Q: How does a small helical binder grip a site where exposed leucines, isoleucines and phenylalanines lie beside acidic and polar groups? The target is a rubrerythrin diiron-binding domain-containing protein from Gammaproteobacteria.

Target sequence: MTSIPSGYPDDQLEAFALLATRDKLSIDDMKILALLEAAGETFYLAAAAAVDHPEAKDLLTRNGQEERGHAHRLLKALALLGEDYTLPADADNPYVQPMDLTGIINADLLSIIQQSEADGDLQYQVWADAESNEAVAKILRQNGVEETRHGERVNQVVALL

Starting 63-residue binder: IKEIEEPLSKAKTKEEKIDVLYGLIYYYMDQAEKNKNDAPLARDYPTMATLSLIILIRVLLEN

Computed backbone of the complex, before any changes:
Amino acid sequence: MTSIPSGYPDDQLEAFALLATRDKLSIDDMKILALLEAAGETFYLAAAAAVDHPEAKDLLTRNGQEERGHAHRLLKALALLGEDYTLPADADNPYVQPMDLTGIINADLLSIIQQSEADGDLQYQVWADAESNEAVAKILRQNGVEETRHGERVNQVVALL
Amino acid sequence: IKEIEEPLSKAKTKEEKIDVLYGLIYYYMDQAEKNKNDAPLARDYPTMATLSLIILIRVLLEN
């Protein structure tokens, strides 16, 4: 059973590119976003495993935990819109991919990731601005603000390397 | 996606692909700053940088 709404890509790159064209997120768009947010946890946990510094591991782990939290907050937004949606297990989420980032994580890559987090905040603000349900808009803005905070933690990691 | 695939198709090795993708990322980030007051471009350029980053990570994970 696929967790992807009909007509949506099962590729993370294509899914992100599709959502970036939206001003207002549909119900199905929000389901895709929740799946992408859950996949973000896997990336940050793999990054934490790839660095040796204990504080850097903790900072990256915190980012991963918050990505999972963003997915659950989007489920609350869906419930406010009358949609009863549950996240699948990671094994059934097509955007979750196992990865070994050992030897790949470095200051240059992390600096680019920091900028990508700032882009995530912008995207959430665009979607929130178009949302007529004020409680849903608040959820979207809250996720966005936390993306900027993730970037700040990534900068702290860069300083420890 | 097509704007990233075109220059990437010309790269023959993993190292060439990595060089192309870093170049695209820095180009899009620079353009995002230069166009931060132009609403369509202020959104589109950071998006292109992020798409290029996703592809870069995929290339870095190749054997």
């Amino acid at each position: 059973m696929t967790s992807i709404p009909s007509g949506y890509p099962d590729d993370q790159l294509e899914a992100f590119a599709l959502l970036a064209t939206r001003d207002k997120l549909s119900i199905d768009d929000m389901k895709i976003l929740a799946l992408l947010e859950a996949a973000g946890e896997t990336f940050y946990l793999a990054a934490a495993a790839a660095v040796d510094h204990p504080e850097a591991k903790d900072l990256l782990t915190r980012n991963g935990q918050e990505e999972r939290g963003h997915a659950h907050r989007l489920l609350k937004a869906l419930a406010l819109l009358g949609e009863d949606y549950t996240l699948p297990a990671d094994a059934d989420n097509p955007y979750v991919q196992p990865m070994d980032l050992t030897g790949i994580i470095n200051a240059d890559l992390l600096s680019i990731i920091q900028q990508s987090e700032a882009d995530g905040d912008l995207q959430y603000q665009v979607w929130a601005d178009a949302e007529s349900n004020e409680a849903v808009a608040k959820i979207l803005r809250q996720n966005g603000v936390e993306e900027t905070r993730h970037g700040e933690r990534v900068n702290q990691v860069v300083a420890l390397l | 996606i097509k704007e990233i695939e075109e220059p990437l198709s010309k790269a023959k090795t993993k190292e060439e692909k990595i060089d192309v993708l870093y170049g695209l990322i820095y180009y899009y980030m620079d353009q995002a700053e230069k166009n931060k007051n132009d609403a369509p471009l202020a959104r589109d350029y950071p998006t292109m940088a992020t798409l290029s980053l996703i592809i870069l990570i995929r290339v870095l994970l190749e054997n």

A: It has to cover the nonpolar surface without leaving buried polar groups unpaired. The structures and binding outcomes here all come from a modeled interface, not from measurement. The binder's third helix supplies most contacts, while its second lies against target I112 and Q115. Each candidate is compared with the reference, the best binder so far.

Q: What does I54F do? Binder I54, on the third helix, rests against target L13.

A: Predicted affinity is about unchanged. The ring reaches target F16 as well as L13, but the extra contact brings no clear benefit.

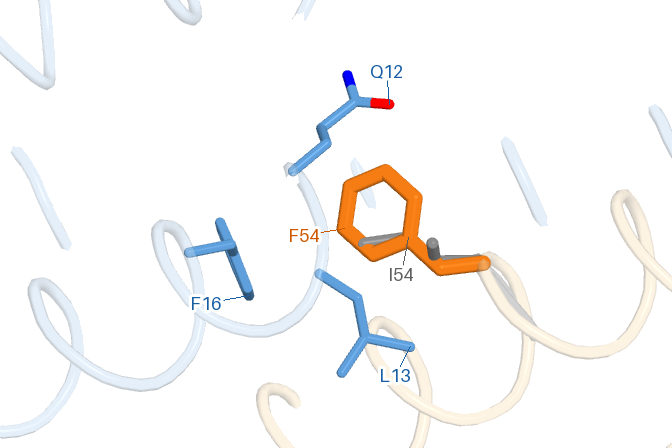
I54F beside target Q12, L13 and F16, with the old side chain gray, the new one orange and target residues blue. Only one of the repeated predictions is pictured each time, with dashes for its possible hydrogen bonds; the text follows the consensus of the predictions, so the two can differ.

Q: Near that helix's end, L61 touches target M99 and I104. What about L61W?

A: It is disfavored by the calculation. Tryptophan keeps target M99 but trades I104 for D100, so the bulky ring probably fits this loop surface less well.

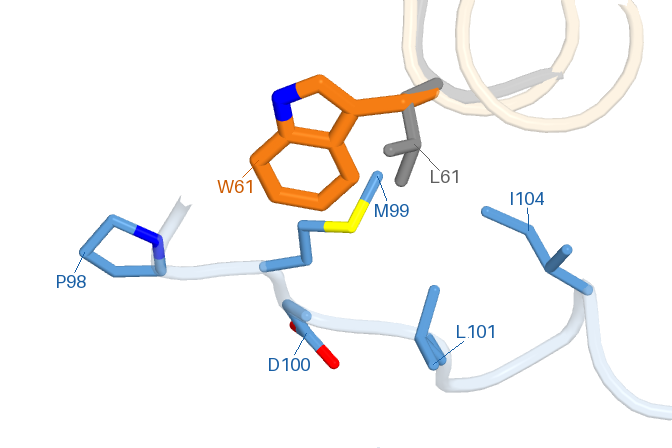
L61W with target M99, D100, L101 and I104.

Q: M29Q changes a second-helix residue lying against target Q115. How does it fare?

A: It scores above the reference and replaces it. Glutamine still meets target Q115, and an amide may suit that polar neighbor better. Elsewhere, binder T47 gains target A20 and loses its hydrogen bond to Q123, so the cause may not be purely local.

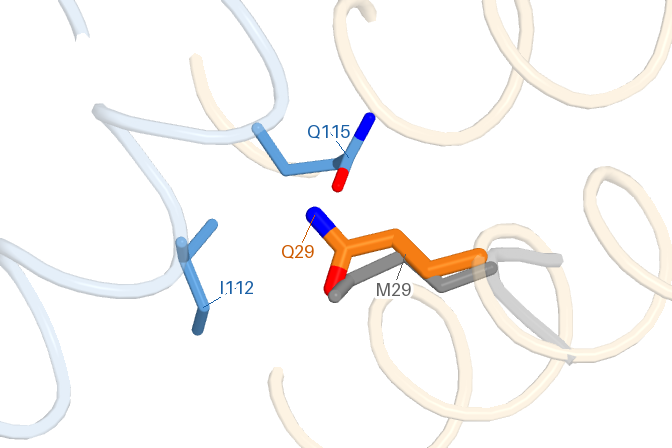
M29Q with target I112 and Q115.

Q: And I1E, at the N-terminus, where isoleucine touches target L13, E14 and A17?

A: Predicted affinity increases, and the edit joins M29Q in the reference. Glutamate makes no lasting contact with the target, so the contacts do not explain the gain.

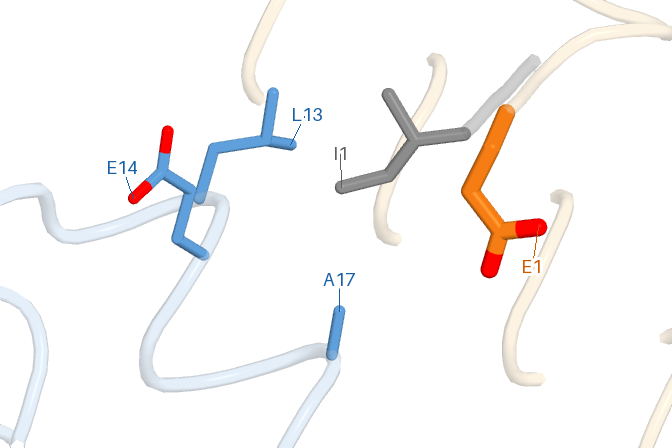
I1E near target L13, E14 and A17.

Q: What happens with Y22D/R58K? Y22, on the second helix, covers target I112, and R58, on the third, forms a salt bridge with target D11.

A: The pair scores far below the reference. Lysine keeps the salt bridge, but aspartate loses target I112, as does binder Y26. Uncovering that nonpolar side chain is the likelier cause, though the edits are not separated.

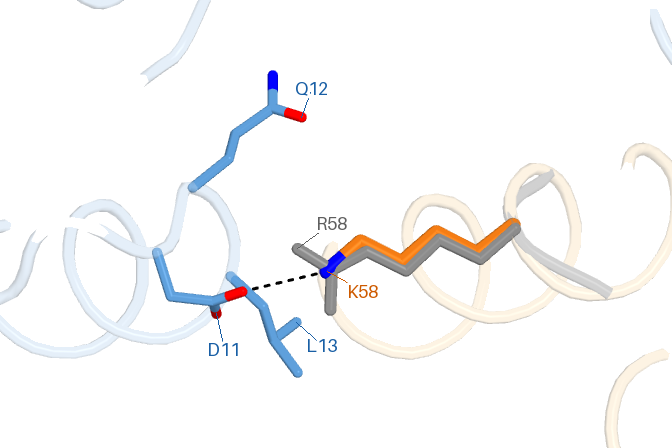
R58K with target D11, Q12 and L13.

Q: L51 sits mid-helix against target L13, F16 and A17. What does L51A do?

A: The predicted effect is neutral. Alanine only grazes target L13 and F16, while binder T47 picks up F16 and may compensate.

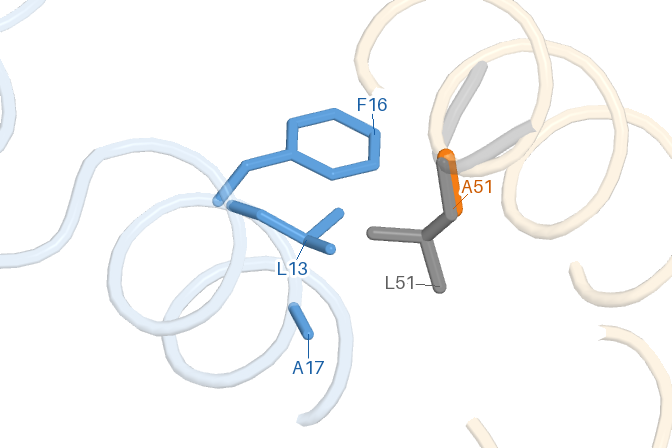
L51A with target L13, F16 and A17.

Q: How about P46R/T50Q on the third helix? P46 touches target D119, while T50 touches target F16 and hydrogen-bonds to S116.

A: This candidate is favored by the calculation and becomes the reference. Arginine lies along target D119 and L122, and glutamine keeps the S116 bond without the F16 contact. A long, positive side chain near an aspartate may help, as may removing proline from a helix, but neither edit can be credited alone.

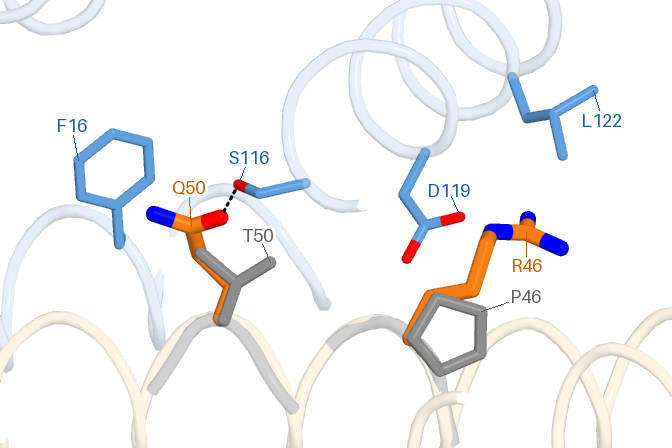
P46R/T50Q with target F16, S116, D119 and L122.

Q: I55 also leans on target L13. What comes of I55Y?

A: It scores level with the reference. Tyrosine meets the same leucine and finds no new partner, while binder I54 loses the contact it has by now with target F16.

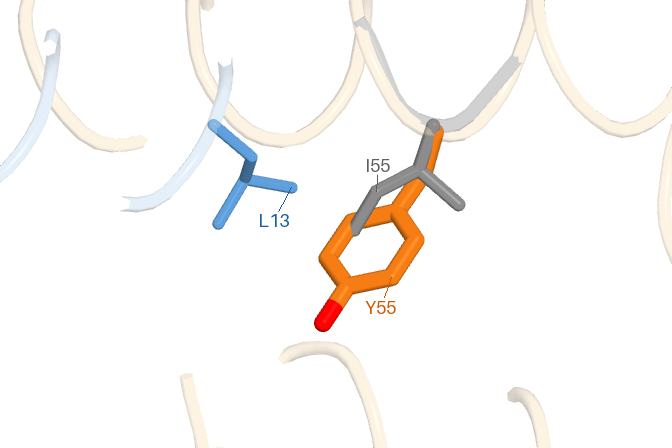
I55Y beside target L13.

Q: What about R58G, at the arginine paired with target D11?

A: By the model, it is about as likely to bind. The salt bridge disappears, which suggests that it contributes little, perhaps because water competes for both charges.

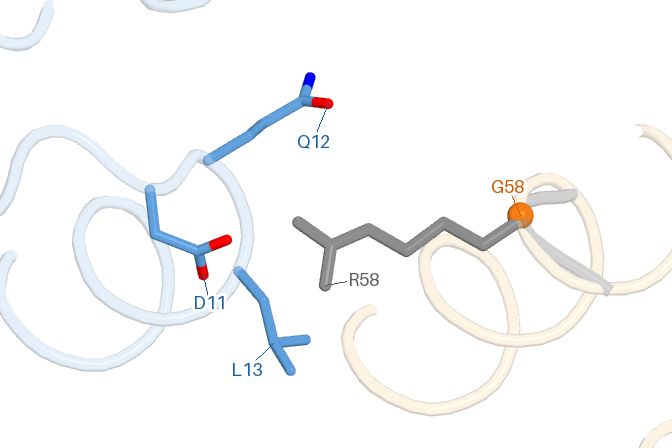
R58G near target D11, Q12 and L13.

Q: E1D/R58W changes that same salt-bridging arginine and the terminal glutamate, which in this reference brushes target L13 and A17. What follows?

A: Predicted affinity holds steady. Aspartate stays clear of the target, and tryptophan swaps the D11 bridge for contact with target L13. Both positions appear tolerant.

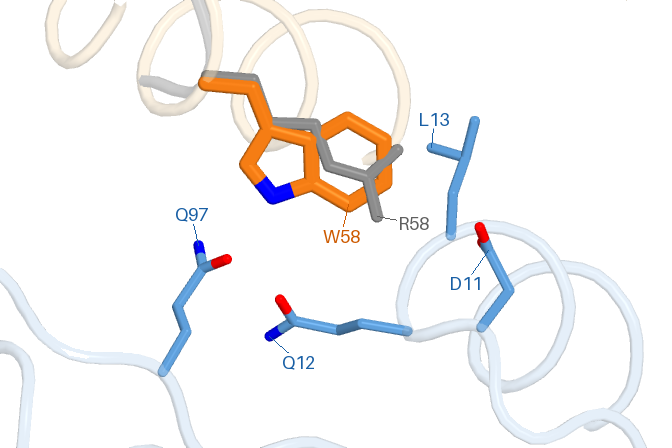
R58W with target D11, Q12, L13 and Q97.

Q: Y26 is another second-helix tyrosine on target I112. How does Y26T do?

A: The calculation neither favors nor disfavors it. Threonine does not reach target I112, but binder Y22, I25 and L53 may cover it well enough.

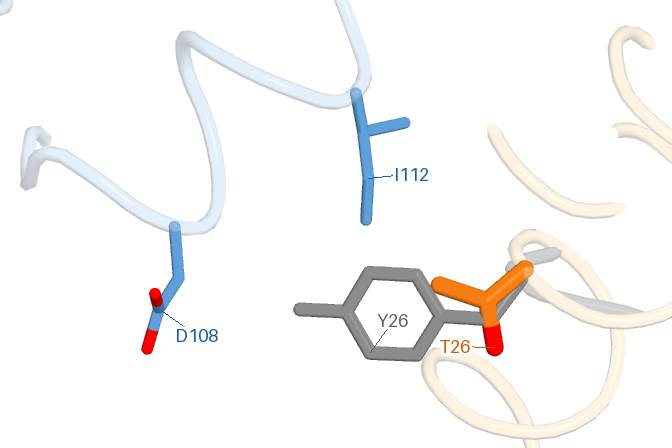
Y26T near target D108 and I112.

Q: And L53N, where the leucine meets target I112 from the third helix?

A: It is less likely to bind, by the model. Asparagine only skims target I112, I113 and S116, and binder Q29 loses a hydrogen bond it makes in the reference to the I112 backbone. A polar amide is probably a poor substitute for leucine in this greasy spot.

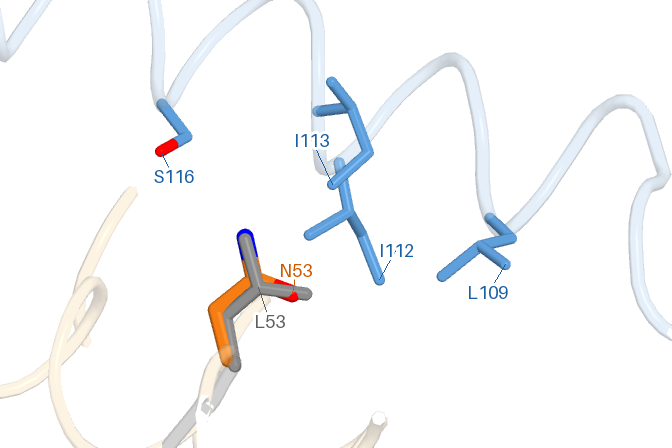
L53N among target L109, I112, I113 and S116.

Q: What does I55A do to the isoleucine on target L13?

A: Its predicted effect is negligible, although alanine hardly reaches that leucine. With tyrosine also tolerated, size seems unimportant here.

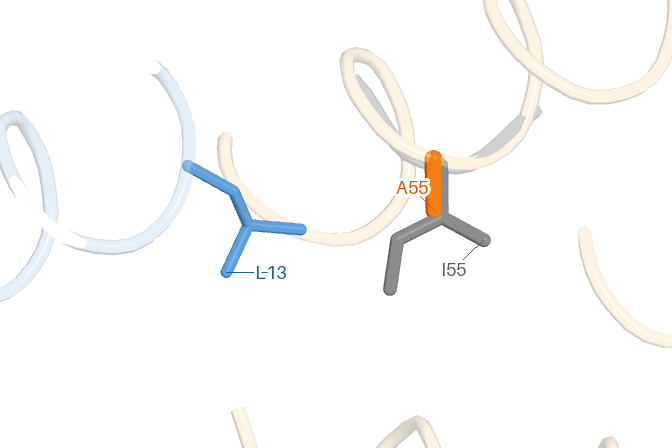
I55A beside target L13.

Q: What about R43V/L56K on the third helix? Binder R43 hydrogen-bonds to the backbone of target A20 and R22 and pairs with D23, while L56 just brushes target L109.

A: Predicted affinity decreases sharply. Valine makes none of those polar bonds, only faint contact with target A20 and Q123, and lysine brings a charge near target I112. Losing the arginine network is a plausible cause, but the lysine may share the blame.

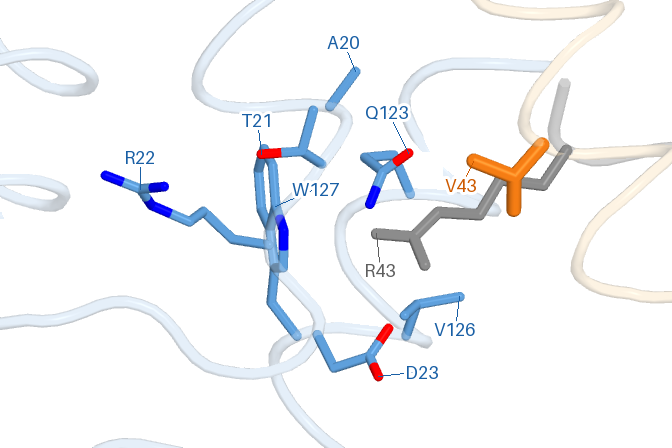
R43V with target A20, R22, D23 and Q123.

Q: I54 touches target L13 and F16 in the current reference. How does I54H compare?

A: It scores about the same. Histidine keeps both and adds target Q12, so this position seems to accept a polar ring as well as a nonpolar one.

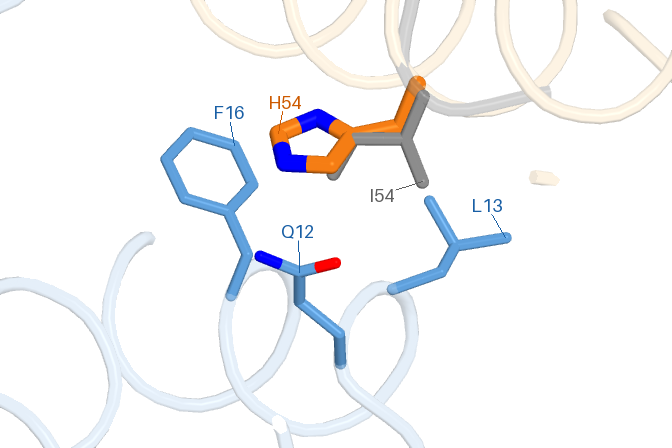
I54H with target Q12, L13 and F16.

Q: And R46H, where arginine lies along target D119 and L122?

A: The predicted effect is strongly negative. Histidine touches both residues and even hydrogen-bonds to target D119, so the contacts alone do not explain it. Arginine's reach and positive charge may matter, since histidine is shorter and mostly neutral.

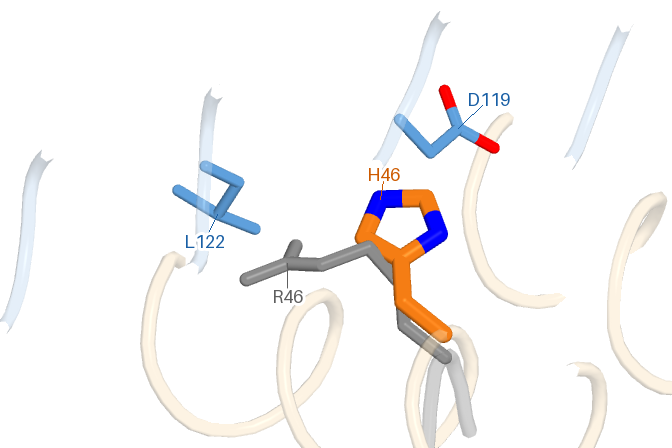
R46H with target D119 and L122.

Q: I25V/Y26H alters two second-helix residues that rest on target I112. What is the result?

A: Predicted affinity hardly moves. Both replacements still touch target I112, which probably stays adequately covered.

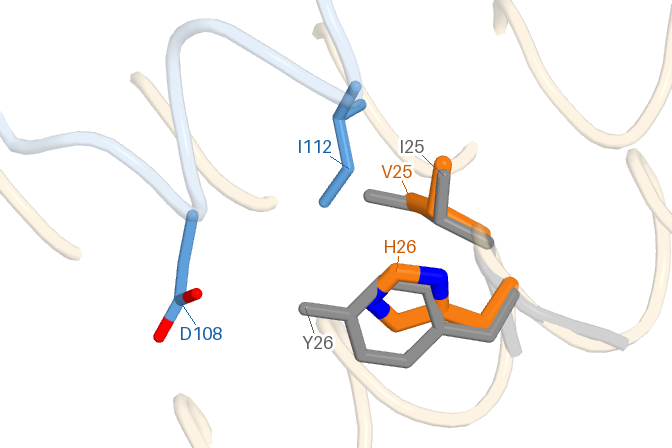
I25V/Y26H with target D108 and I112.

Q: What of R46E/I57L? R46 meets target D119 and L122, and I57, further along the helix, touches target F43.

A: The pair is disfavored by the calculation. Glutamate loses target L122 and puts a negative charge beside D119, while leucine keeps target F43 and adds L109. Repulsion is the likelier explanation, though I57L is not tested alone.

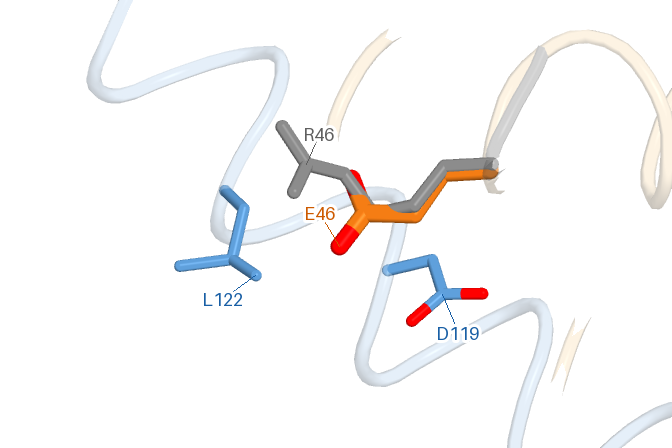
R46E with target D119 and L122.

Q: Which design is best overall?

A: The reference carrying I1E/M29Q/P46R/T50Q, which scores far above the start and has a confidently predicted interface.

Final sequence: EKEIEEPLSKAKTKEEKIDVLYGLIYYYQDQAEKNKNDAPLARDYRTMAQLSLIILIRVLLEN

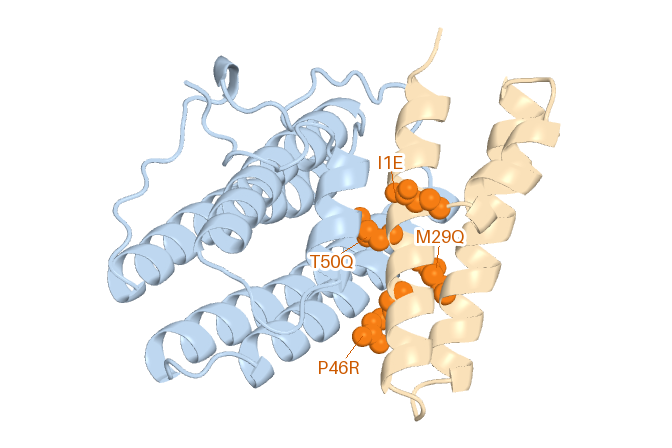
The whole final complex, with the target pale blue, the binder pale orange and side chains that differ from the start as orange spheres.

Q: What does this target want from a binder?

A: The predictions favor nonpolar cover around target I112, from leucine at binder position 53 and probably tyrosine at 22, and leucine over tryptophan at 61. On the acidic side they favor arginine at 46, beside target D119, and probably at 43, where it meets target D23 and the nearby backbone. Glutamine suits 29, near target Q115, and accompanies R46 at 50, bonding to target S116. Glutamate is preferred to isoleucine at the N-terminus.

Binder positions 25, 26, 51, 54, 55 and 58 tolerate the changes tried, and extra contact around target L13 brings no predicted gain. The calculation argues against histidine at 46 and asparagine at 53. On the weaker evidence of paired edits, it also argues against acids at 22 or 46, and against giving up R43 while placing lysine at 56.